# An antibody Fv against Nesterenkonia immunity protein 10

The target is immunity protein 10 of a polymorphic toxin system from Nesterenkonia.

Target sequence: MSPTHDSYDSAEPYRERAEMSPEEDMPRGEVQEPVELLFSLHYVEWGDSEEIDDDVLRFHLYMGNFDCHGLQYRVEETEDEVAVAVITGTREGVDGCSEEAVLGAIDVELDDPVGDREVVDLSQLL

Starting Fv, with each chain numbered sequentially: VH: EVQLVQSGAEVKKPGSSVKVSCKASGGTDRYRADSWVRQAPGQGLEWMGAILHVLGLTNYAQKFQGRVTITADESTSTAYMELSSLRSEDTAVYYCARIEKKPNGQMYWGQGTLVTVSS VL: NFMLTQPHSVSESPGKTVTISCTRSSGNIGSNRVQWYQQRPGSAPTTVIYETDKRASGVPDRFSGSIDSSSNSASLTISGLKTEDEADYYCQSSDKINSQRIFGGGTKLTVL

In silico complex, binder last:
Amino acid sequence: MSPTHDSYDSAEPYRERAEMSPEEDMPRGEVQEPVELLFSLHYVEWGDSEEIDDDVLRFHLYMGNFDCHGLQYRVEETEDEVAVAVITGTREGVDGCSEEAVLGAIDVELDDPVGDREVVDLSQLL
Amino acid sequence: EVQLVQSGAEVKKPGSSVKVSCKASGGTDRYRADSWVRQAPGQGLEWMGAILHVLGLTNYAQKFQGRVTITADESTSTAYMELSSLRSEDTAVYYCARIEKKPNGQMYWGQGTLVTVSS
Amino acid sequence: NFMLTQPHSVSESPGKTVTISCTRSSGNIGSNRVQWYQQRPGSAPTTVIYETDKRASGVPDRFSGSIDSSSNSASLTISGLKTEDEADYYCQSSDKINSQRIFGGGTKLTVL
């Protein structure tokens, strides 16, 4: 589903969620558990989100292979928004990682149900 | 709307470091990122890295990983880019550029800072 | 990482239309937004197109951006060319996998 359901009135201002390739959702990625110890951390763009439970969102993204790379997330919740950054990094003890891209996903647990709040991709600022 | 004012030109010796500042005014969105882009004389634009202000997270260009550090001071609305182990090929104009999520995600550029690396 | 290839230079007469191409070497050009920047000699870049086809504030409607999936390229089109359009133009996109911003090599537009 598009980020604003039946609201296709793309306001003159930029609408971050419905803007890229709205015709097609990202393929489903393999869910990864957050990894506490990662190196060379940086944030990455996620492609799609889905509500798994009232307070759990799943984000799908292209990432490096799972043997070499892991995921973390940061979330900030306000009354109107759930702002999410997905972070990747290199696992401990790996070297010479391949350049292959794979489909991954990560589940983000919220303090409150998402409700009508806007889900914001902070990585789109890249 | 958003205005970015950078620190003045610098002359540096090889092996030293430089830290360029970029002070923002006019912006109101908490969701913002600052990128650093450089341009050597007669050359094109080269991305160095960015900082996402809300969470303090940084992405660095692969070429500069290990030599560049990008930071921000929210109390003064100022971002910084520090480049270490300078070489003559680091002579360039260094630009900061800001994207804010609202109203429209367009990038606004600073005036540039010339850094000259010579012996 | 992918590369963005632009022609080194293009030229056209005032009043005519020019198109500057930006070809992506691998992956799909449509996977990420494409920005276009204008840089006049001695000046900082300014944004002319963001999010592939949206004009930045103050940019005349004779500037437009587009994508062509079959050639895996983005284009900046400037109609009704004016001498003030003479500048260097850069395209830019993002590599989602490596979290890198990629600039094209730049195109010098001459208005003769």
């Amino acid at each position: 589903m598009s980020p604003t359901h039946d609201s296709y009135d793309s306001a003159e201002p930029y609408r971050e969620r419905a803007e890229m390739s709205p015709e097609e959702d990202m393929p489903r990625g393999e869910v990864q558990e957050p990894v506490e110890l990662l190196f060379s951390l940086h944030y990455v763009e996620w492609g799609d989100s889905e509500e798994i439970d009232d307070d759990v969102l799943r984000f799908h993204l292209y990432m490096g292979n799972f043997d070499c790379h892991g995921l973390q997330y940061r979330v900030e919740e306000t009354e109107d928004e759930v702002a999410v950054a997905v972070i990747t990094g290199t696992r401990e003890g790996v070297d010479g990682c391949s350049e292959e891209a794979v489909l991954g996903a990560i589940d983000v647990e919220l303090d409150d149900p998402v409700g009508d709040r806007e889900v914001v991709d902070l990585s789109q600022l890249l | 709307e958003v205005q970015l004012v950078q620190s003045g030109a610098e002359v540096k010796k090889p092996g030293s470091s430089v830290k360029v500042s970029c002070k923002a005014s006019g912006g109101t969105d908490r969701y913002r990122a600052d990128s650093w882009v450089r341009q050597a004389p007669g050359q094109g634009l080269e991305w160095m890295g960015a900082i996402l202000h809300v969470l303090g997270l940084t992405n660095y260009a692969q070429k500069f990983q290990g030599r560049v550090t990008i930071t921000a001071d929210e109390s003064t609305s100022t971002a910084y880019m520090e480049l270490s182990s300078l070489r003559s090929e680091d002579t360039a104009v260094y630009y900061c550029a800001r994207i804010e999520k609202k109203p429209n995600g367009q990038m606004y550029w600073g005036q540039g800072t010339l850094v000259t690396v010579s012996s | 990482n992918f590369m963005l290839t632009q022609p080194h230079s293009v030229s056209e007469s005032p009043g005519k239309t020019v198109t500057i191409s930006c070809t992506r070497s691998s992956g799909n050009i449509g996977s990420n937004r494409v920005q276009w920047y204008q840089q006049r000699p001695g000046s900082a870049p300014t944004t002319v197109i963001y999010e592939t086809d949206k004009r930045a504030s103050g940019v005349p409607d004779r500037f437009s951006g587009s994508i062509d999936s079959s050639s895996n390229s983005a284009s900046l089109t400037i109609s009704g060319l004016k001498t003030e359009d003479e500048a260097d133009y850069y395209c830019q996109s993002s590599d989602k996998i490596n979290s890198q911003r990629i600039f094209g090599g730049g195109t010098k537009l001459t208005v003769l």

All structures here are computer models, and every effect on binding is predicted from them rather than measured.

## The heavy-chain loops

Problem: In CDR-H3, heavy Lys101 forms a salt bridge with target Glu118 and rests against Val120. Does the heavy Lys101→Ser variant still hold onto the target as well as before?

Solution: Yes, about as well, by prediction. Serine gives up those contacts and only grazes target Leu125, which suggests that the salt bridge contributes little. The starting design remains the running best.

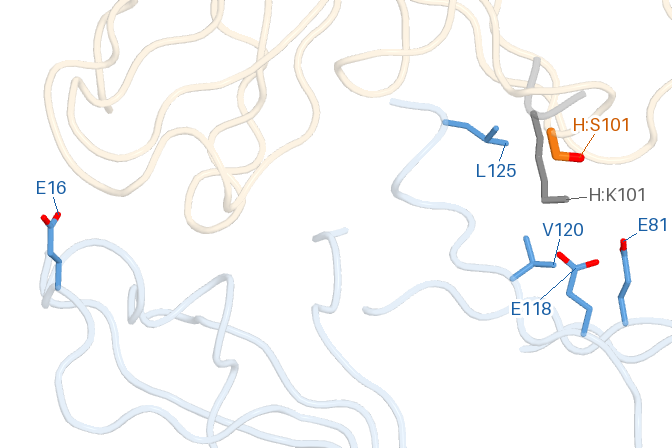
Heavy Lys101→Ser, with the old side chain gray, the new one orange, and target residues including Glu118, Val120 and Leu125 blue. In every panel, a dashed line is a polar contact in that particular model; the discussion ignores those that don't recur across predictions.

Problem: Heavy Leu55, in CDR-H2, lies against target Arg74 and Leu122. Up, down, or flat: binding after heavy Leu55→Ile?

Solution: Flat, as computed, so leucine stays. Isoleucine keeps the contact with target Arg74 and loses Leu122. In this setting, a hydrophobic side chain of equal size seems to serve.

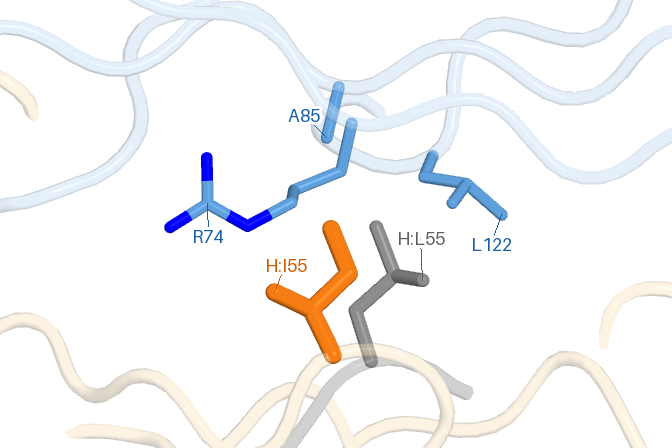
Heavy Leu55→Ile beside target Arg74, Ala85 and Leu122.

Problem: Heavy Asn59, also in CDR-H2, touches target His42 and Tyr43 and hydrogen-bonds to the Tyr43 backbone. Is the heavy Asn59→Ser variant worth synthesizing if the goal is tighter binding?

Solution: Probably not; predicted binding looks unchanged, and the mutation is left behind. Serine makes no lasting contact, but the Fv resettles, bringing heavy Val54 against target Glu76 and heavy Leu57 against target Arg74. Such gains may offset the loss.

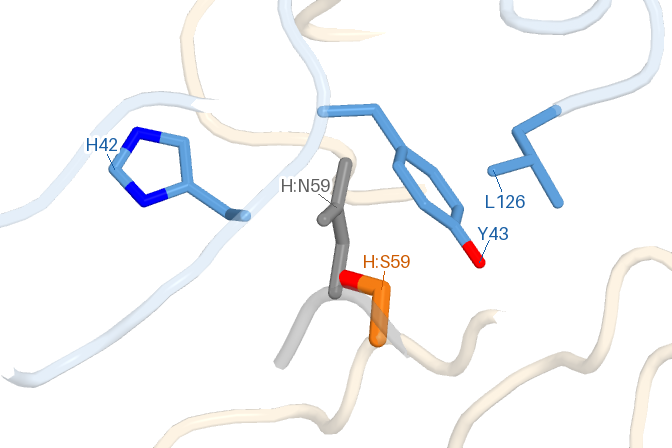
Heavy Asn59→Ser with target His42, Tyr43 and Leu126.

Problem: In the same loop, heavy Leu52 sits among target Tyr43, Leu122 and Leu125. Does the heavy Leu52→Phe variant hold on as well as the running best?

Solution: Yes, the modelled hold is much the same, and leucine is retained. As the Fv moves, the ring keeps target Tyr43 and Leu125 and trades Leu122 for Leu126. This hydrophobic patch apparently accommodates either shape.

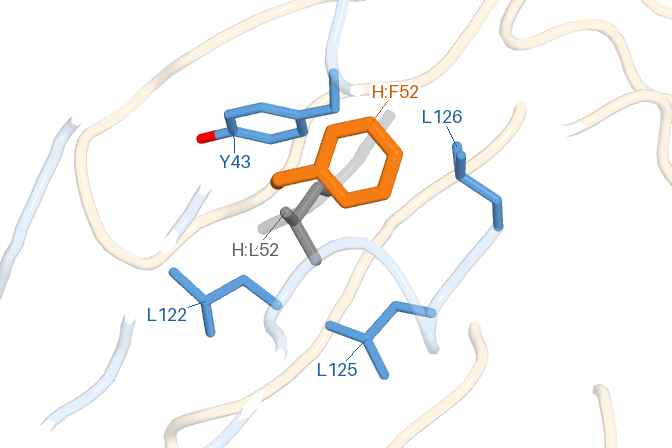
Heavy Leu52→Phe with target Tyr43, Leu122, Leu125 and Leu126.

Problem: Return to heavy Asn59, with its contacts to target His42 and Tyr43. Does binding go up, go down, or stay flat after heavy Asn59→Lys?

Solution: Down, in the prediction. Lysine still touches target Tyr43 but lacks the backbone hydrogen bond, and the Fv is displaced. Serine loses that bond without penalty, so the likelier trouble is lysine's length or charge.

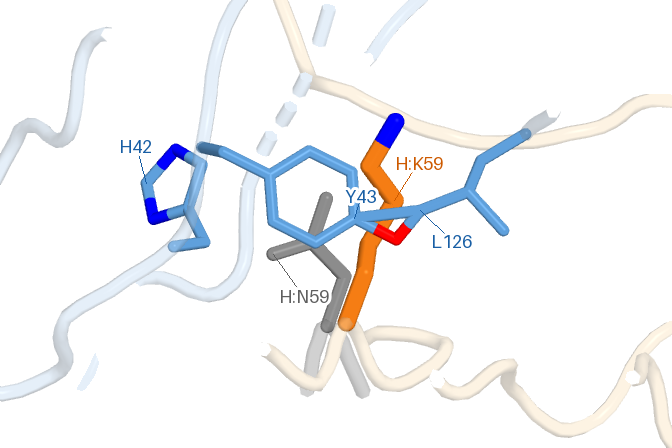
Heavy Asn59→Lys with target His42, Tyr43 and Leu126.

Problem: Heavy Ile51, in CDR-H2, only brushes target Tyr43. Is heavy Ile51→Leu worth making for tighter binding?

Solution: Yes, likely so: it is predicted to bind far better and becomes the running best. Leucine itself still only brushes target Tyr43, but the Fv sits differently. Heavy Leu55 gains target Val75 and Glu76, and heavy Tyr31 gains target Val120. Meanwhile heavy Leu52 and Leu55 leave target Leu122, and the salt bridge to target Glu118 goes. The benefit is probably indirect, with the altered branching changing how the loop presents its other side chains.

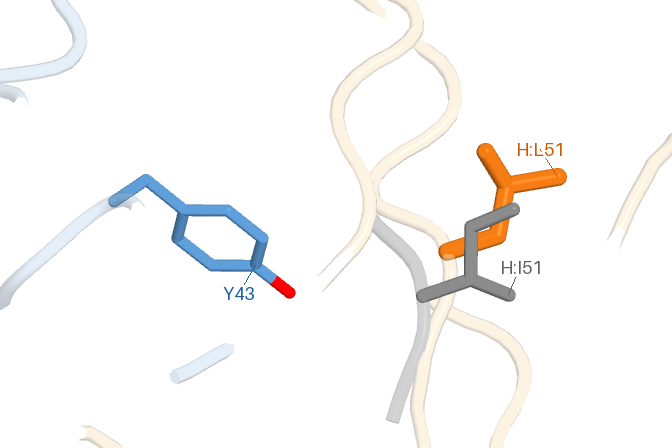
Heavy Ile51→Leu near target Tyr43.

Problem: In the running best, heavy Tyr31 of CDR-H1 hydrogen-bonds to target Glu81 and lies against Glu81, Val120 and Leu122. Does the heavy Tyr31→Phe variant hold on as well as before?

Solution: No, it is expected to hold less well. The ring contacts target Glu81, Ala83 and Leu122, but without a hydroxyl it cannot make the hydrogen bond. Heavy Leu55 also slips from target Val75, Glu76 and Ala85, so the hydroxyl may help to orient the Fv.

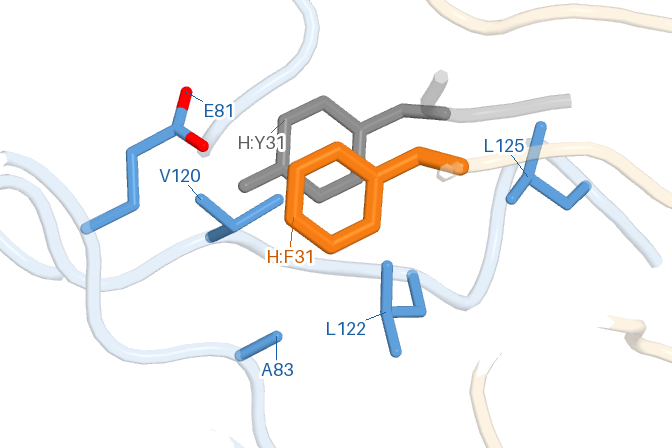
Heavy Tyr31→Phe with target Glu81, Ala83, Val120 and Leu122.

## The light-chain loops, CDR-H1 and CDR-H3

Problem: Light Ile97, in CDR-L3, makes only glancing contact with target His42, Val44, Tyr62 and Ala101. Up, down, or flat: binding after light Ile97→Arg?

Solution: Down, by a large predicted margin. Arginine lies against target Tyr8 instead, and the repositioned Fv loses the contacts of heavy Leu55 with target Val75 and Glu76. A long, charged side chain probably suits isoleucine's largely nonpolar surroundings poorly.

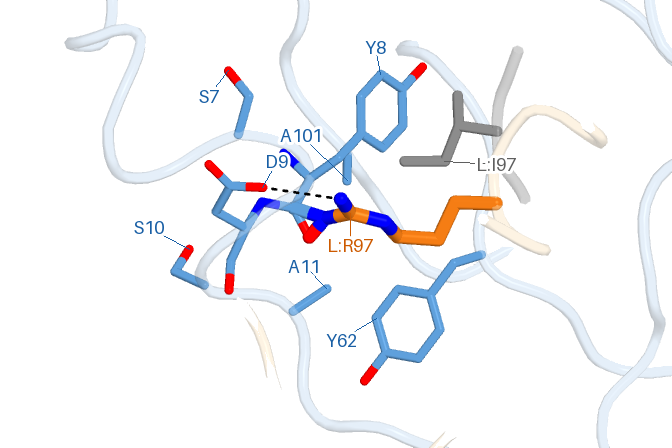
Light Ile97→Arg with target residues including Tyr8, Tyr62 and Ala101.

Problem: Heavy Arg30, in CDR-H1, forms a salt bridge with target Glu76. Is the heavy Arg30→Met variant worth synthesizing for a tighter hold?

Solution: No, it is predicted to bind far worse. Methionine merely skims target Thr78. Elsewhere, hydrogen bonds from light Arg33 to target Ser123 and from light Glu51 to target Gln124 disappear. Methionine offers length without charge, which points to the salt bridge as an anchor.

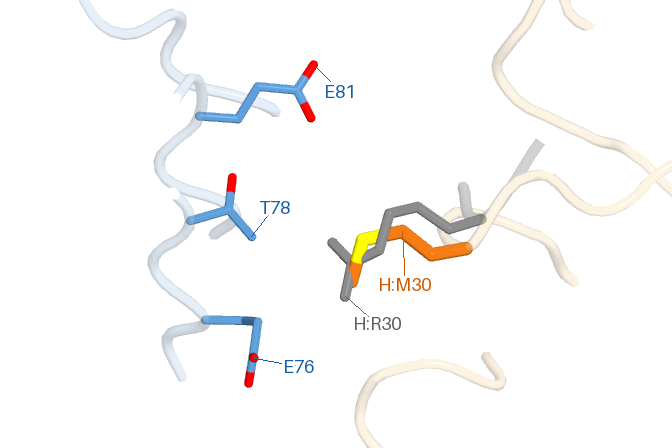
Heavy Arg30→Met with target Glu76, Thr78 and Glu81.

Problem: Light Arg33, in CDR-L1, supplies that hydrogen bond to target Ser123. Does the light Arg33→Gln variant keep as good a hold?

Solution: Yes, computed binding is about level, and the running best stands. Glutamine finds no stable partner on the target. The bond seems dispensable, perhaps because water can satisfy the serine equally well.

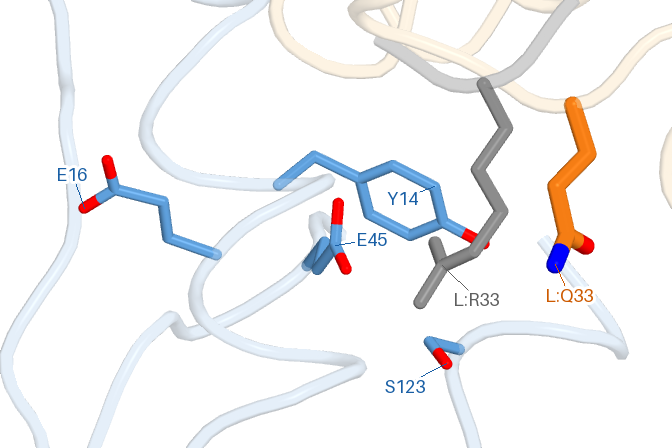
Light Arg33→Gln with target Tyr14, Glu16, Glu45 and Ser123.

Problem: Heavy Ile99, in CDR-H3, rests on target Leu125, near the end of the target chain. Is binding up, down, or flat after heavy Ile99→Trp?

Solution: Down, as modelled. Tryptophan meets target Leu126 instead, and the interface rearranges. Despite some new contacts, heavy Leu52 loses target Leu125, and heavy Tyr31 no longer lies against target Glu81 and Val120. The indole is probably too bulky for the space isoleucine fills.

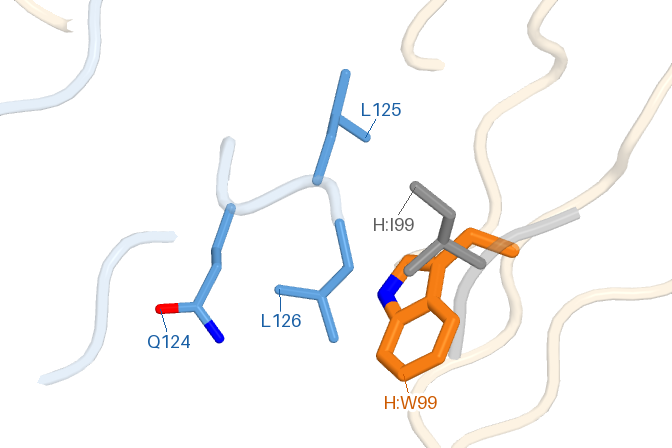
Heavy Ile99→Trp with target Gln124, Leu125 and Leu126.

Problem: Light Arg101, in CDR-L3, has only faint contact with target Leu125 and Leu126 in the running best. Would light Arg101→Glu be worth making for tighter binding?

Solution: No, predicted binding falls sharply. Glutamate just reaches target Leu126, and the Fv moves, drawing heavy Leu55 off target Val75 and Glu76. Leu126 ends the modelled target chain, so its carboxylate and the nearby backbone oxygens may welcome a positive charge and repel a negative one.

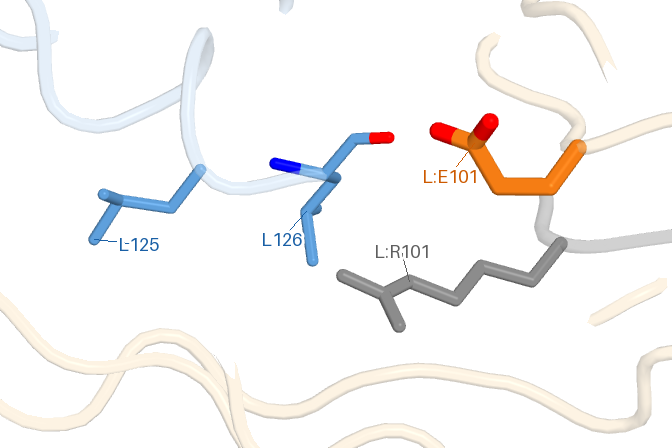
Light Arg101→Glu near target Leu125 and Leu126.

## Around target Tyr43 and Arg74

Problem: Heavy Asn59 still touches target His42 and Tyr43 and bonds to the Tyr43 backbone. Does the heavy Asn59→Pro variant hold onto the target as well as before?

Solution: No, its predicted hold is far weaker. Proline loses those contacts and scarcely reaches target Leu126, while heavy Leu55 leaves target Val75 and Glu76. Given that serine is tolerated in the starting design, the lost bond is unlikely to be the whole explanation. Proline's rigid ring and missing amide hydrogen may distort the backbone.

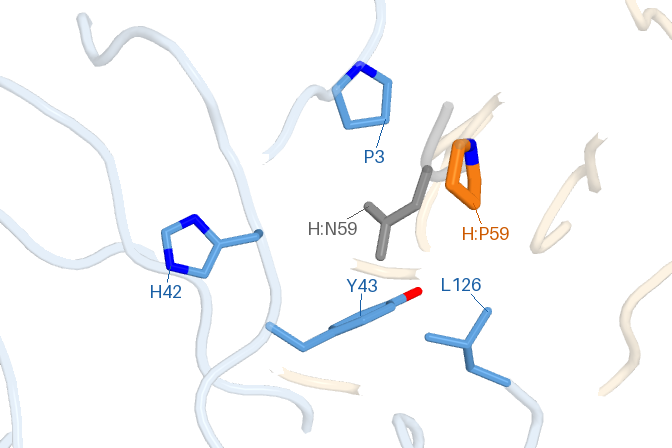
Heavy Asn59→Pro with target Pro3, His42, Tyr43 and Leu126.

Problem: Light Ser99, in CDR-L3, also touches target His42 and hydrogen-bonds to the Tyr43 backbone. Up, down, or flat: binding after light Ser99→Gly?

Solution: Up, by prediction, and this mutation joins heavy Ile51→Leu in the running best. Glycine only grazes target His42, Tyr43 and Val44, so its contacts do not explain the gain. Its backbone freedom might let the loop settle with less strain.

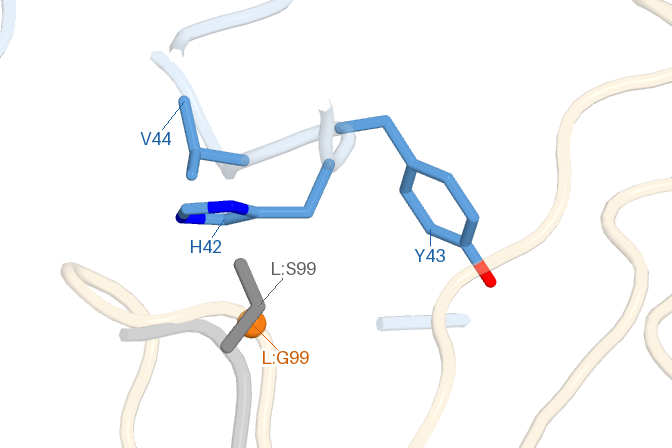
Light Ser99→Gly beside target His42, Tyr43 and Val44.

Problem: Heavy Leu57, in CDR-H2, nestles against target Tyr43, Arg74 and Ile87. Is the heavy Leu57→Trp variant worth synthesizing if the aim is higher affinity?

Solution: No, it is expected to bind far worse. Tryptophan keeps those partners and adds target Ala85, but the Fv shifts and heavy Leu55 loses target Arg74 and Val75. The larger ring seems to gain its contacts at its neighbour's expense.

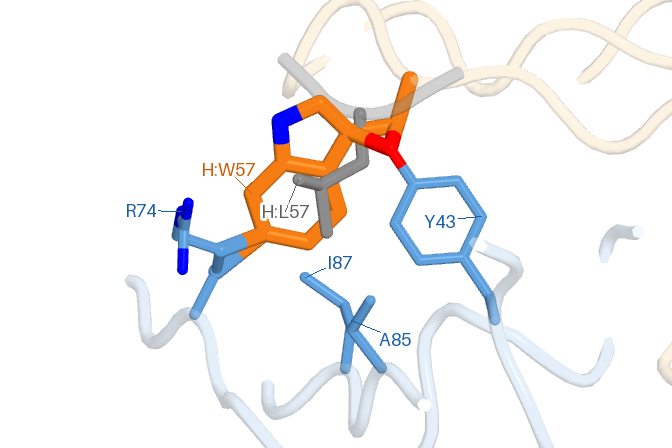
Heavy Leu57→Trp with target Tyr43, Arg74, Ala85 and Ile87.

Problem: Heavy Leu55 now lies across the target's strands, touching Arg74, Val75, Glu76, Val84 and Ala85. Does the heavy Leu55→Val variant hold on as well as the running best?

Solution: No, its computed hold is much poorer. Valine keeps only target Arg74, and the Fv changes position. It is probably too short to span the strands. Isoleucine, tolerated earlier, is larger, although that trial comes before this position acquires its broader contacts.

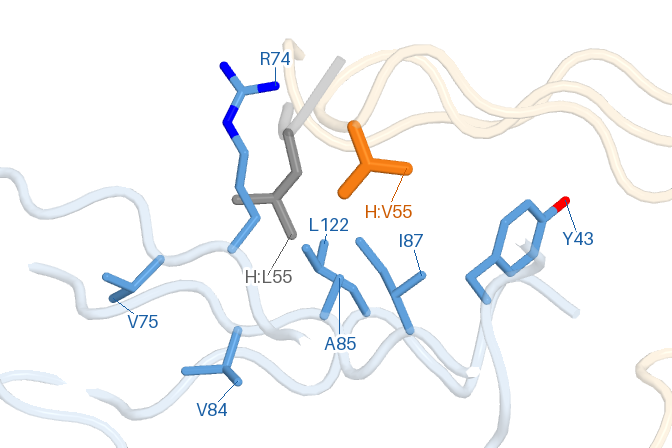
Heavy Leu55→Val with target residues including Arg74, Val75, Val84 and Ala85.

## The interface as a whole

The best design of the series is heavy Ile51→Leu/light Ser99→Gly. It is predicted to bind far better than the start, and its interface is modelled with confidence.

Its sequence: VH: EVQLVQSGAEVKKPGSSVKVSCKASGGTDRYRADSWVRQAPGQGLEWMGALLHVLGLTNYAQKFQGRVTITADESTSTAYMELSSLRSEDTAVYYCARIEKKPNGQMYWGQGTLVTVSS VL: NFMLTQPHSVSESPGKTVTISCTRSSGNIGSNRVQWYQQRPGSAPTTVIYETDKRASGVPDRFSGSIDSSSNSASLTISGLKTEDEADYYCQSSDKINGQRIFGGGTKLTVL

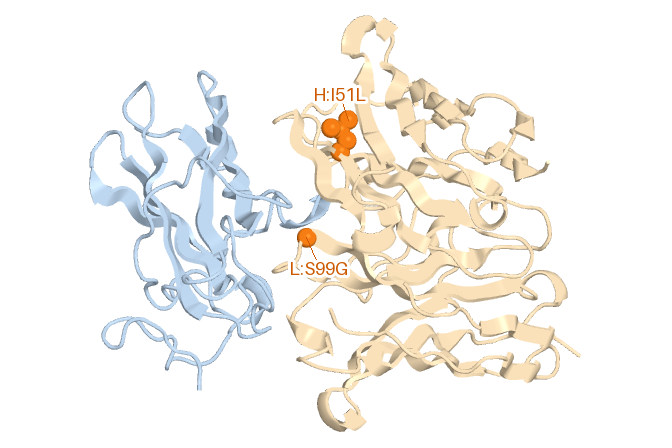
The final complex, with the target pale blue, the Fv pale orange, and heavy Ile51→Leu/light Ser99→Gly as orange spheres.

What does this target want from a binder? The predictions favor medium-sized hydrophobic side chains: heavy Leu55 across the target's strands, heavy Leu57 against target Tyr43, Arg74 and Ile87, and heavy Ile99 on target Leu125. They also favor leucine at heavy 51 and glycine at light 99, which hardly touch the target and may act through loop shape.

Among polar groups, they favor heavy Arg30 paired with target Glu76, the hydroxyl of heavy Tyr31 on target Glu81, and light Arg101 near the end of the target chain. Heavy 59 suits a small polar residue, asparagine or serine. There appears to be some freedom at heavy 52, heavy 101 and light 33.

The predictions argue against tryptophan at heavy 57 or 99, valine at heavy 55, lysine or proline at heavy 59, arginine at light 97 and glutamate at light 101, and against removing the charge at heavy 30 or the hydroxyl at heavy 31.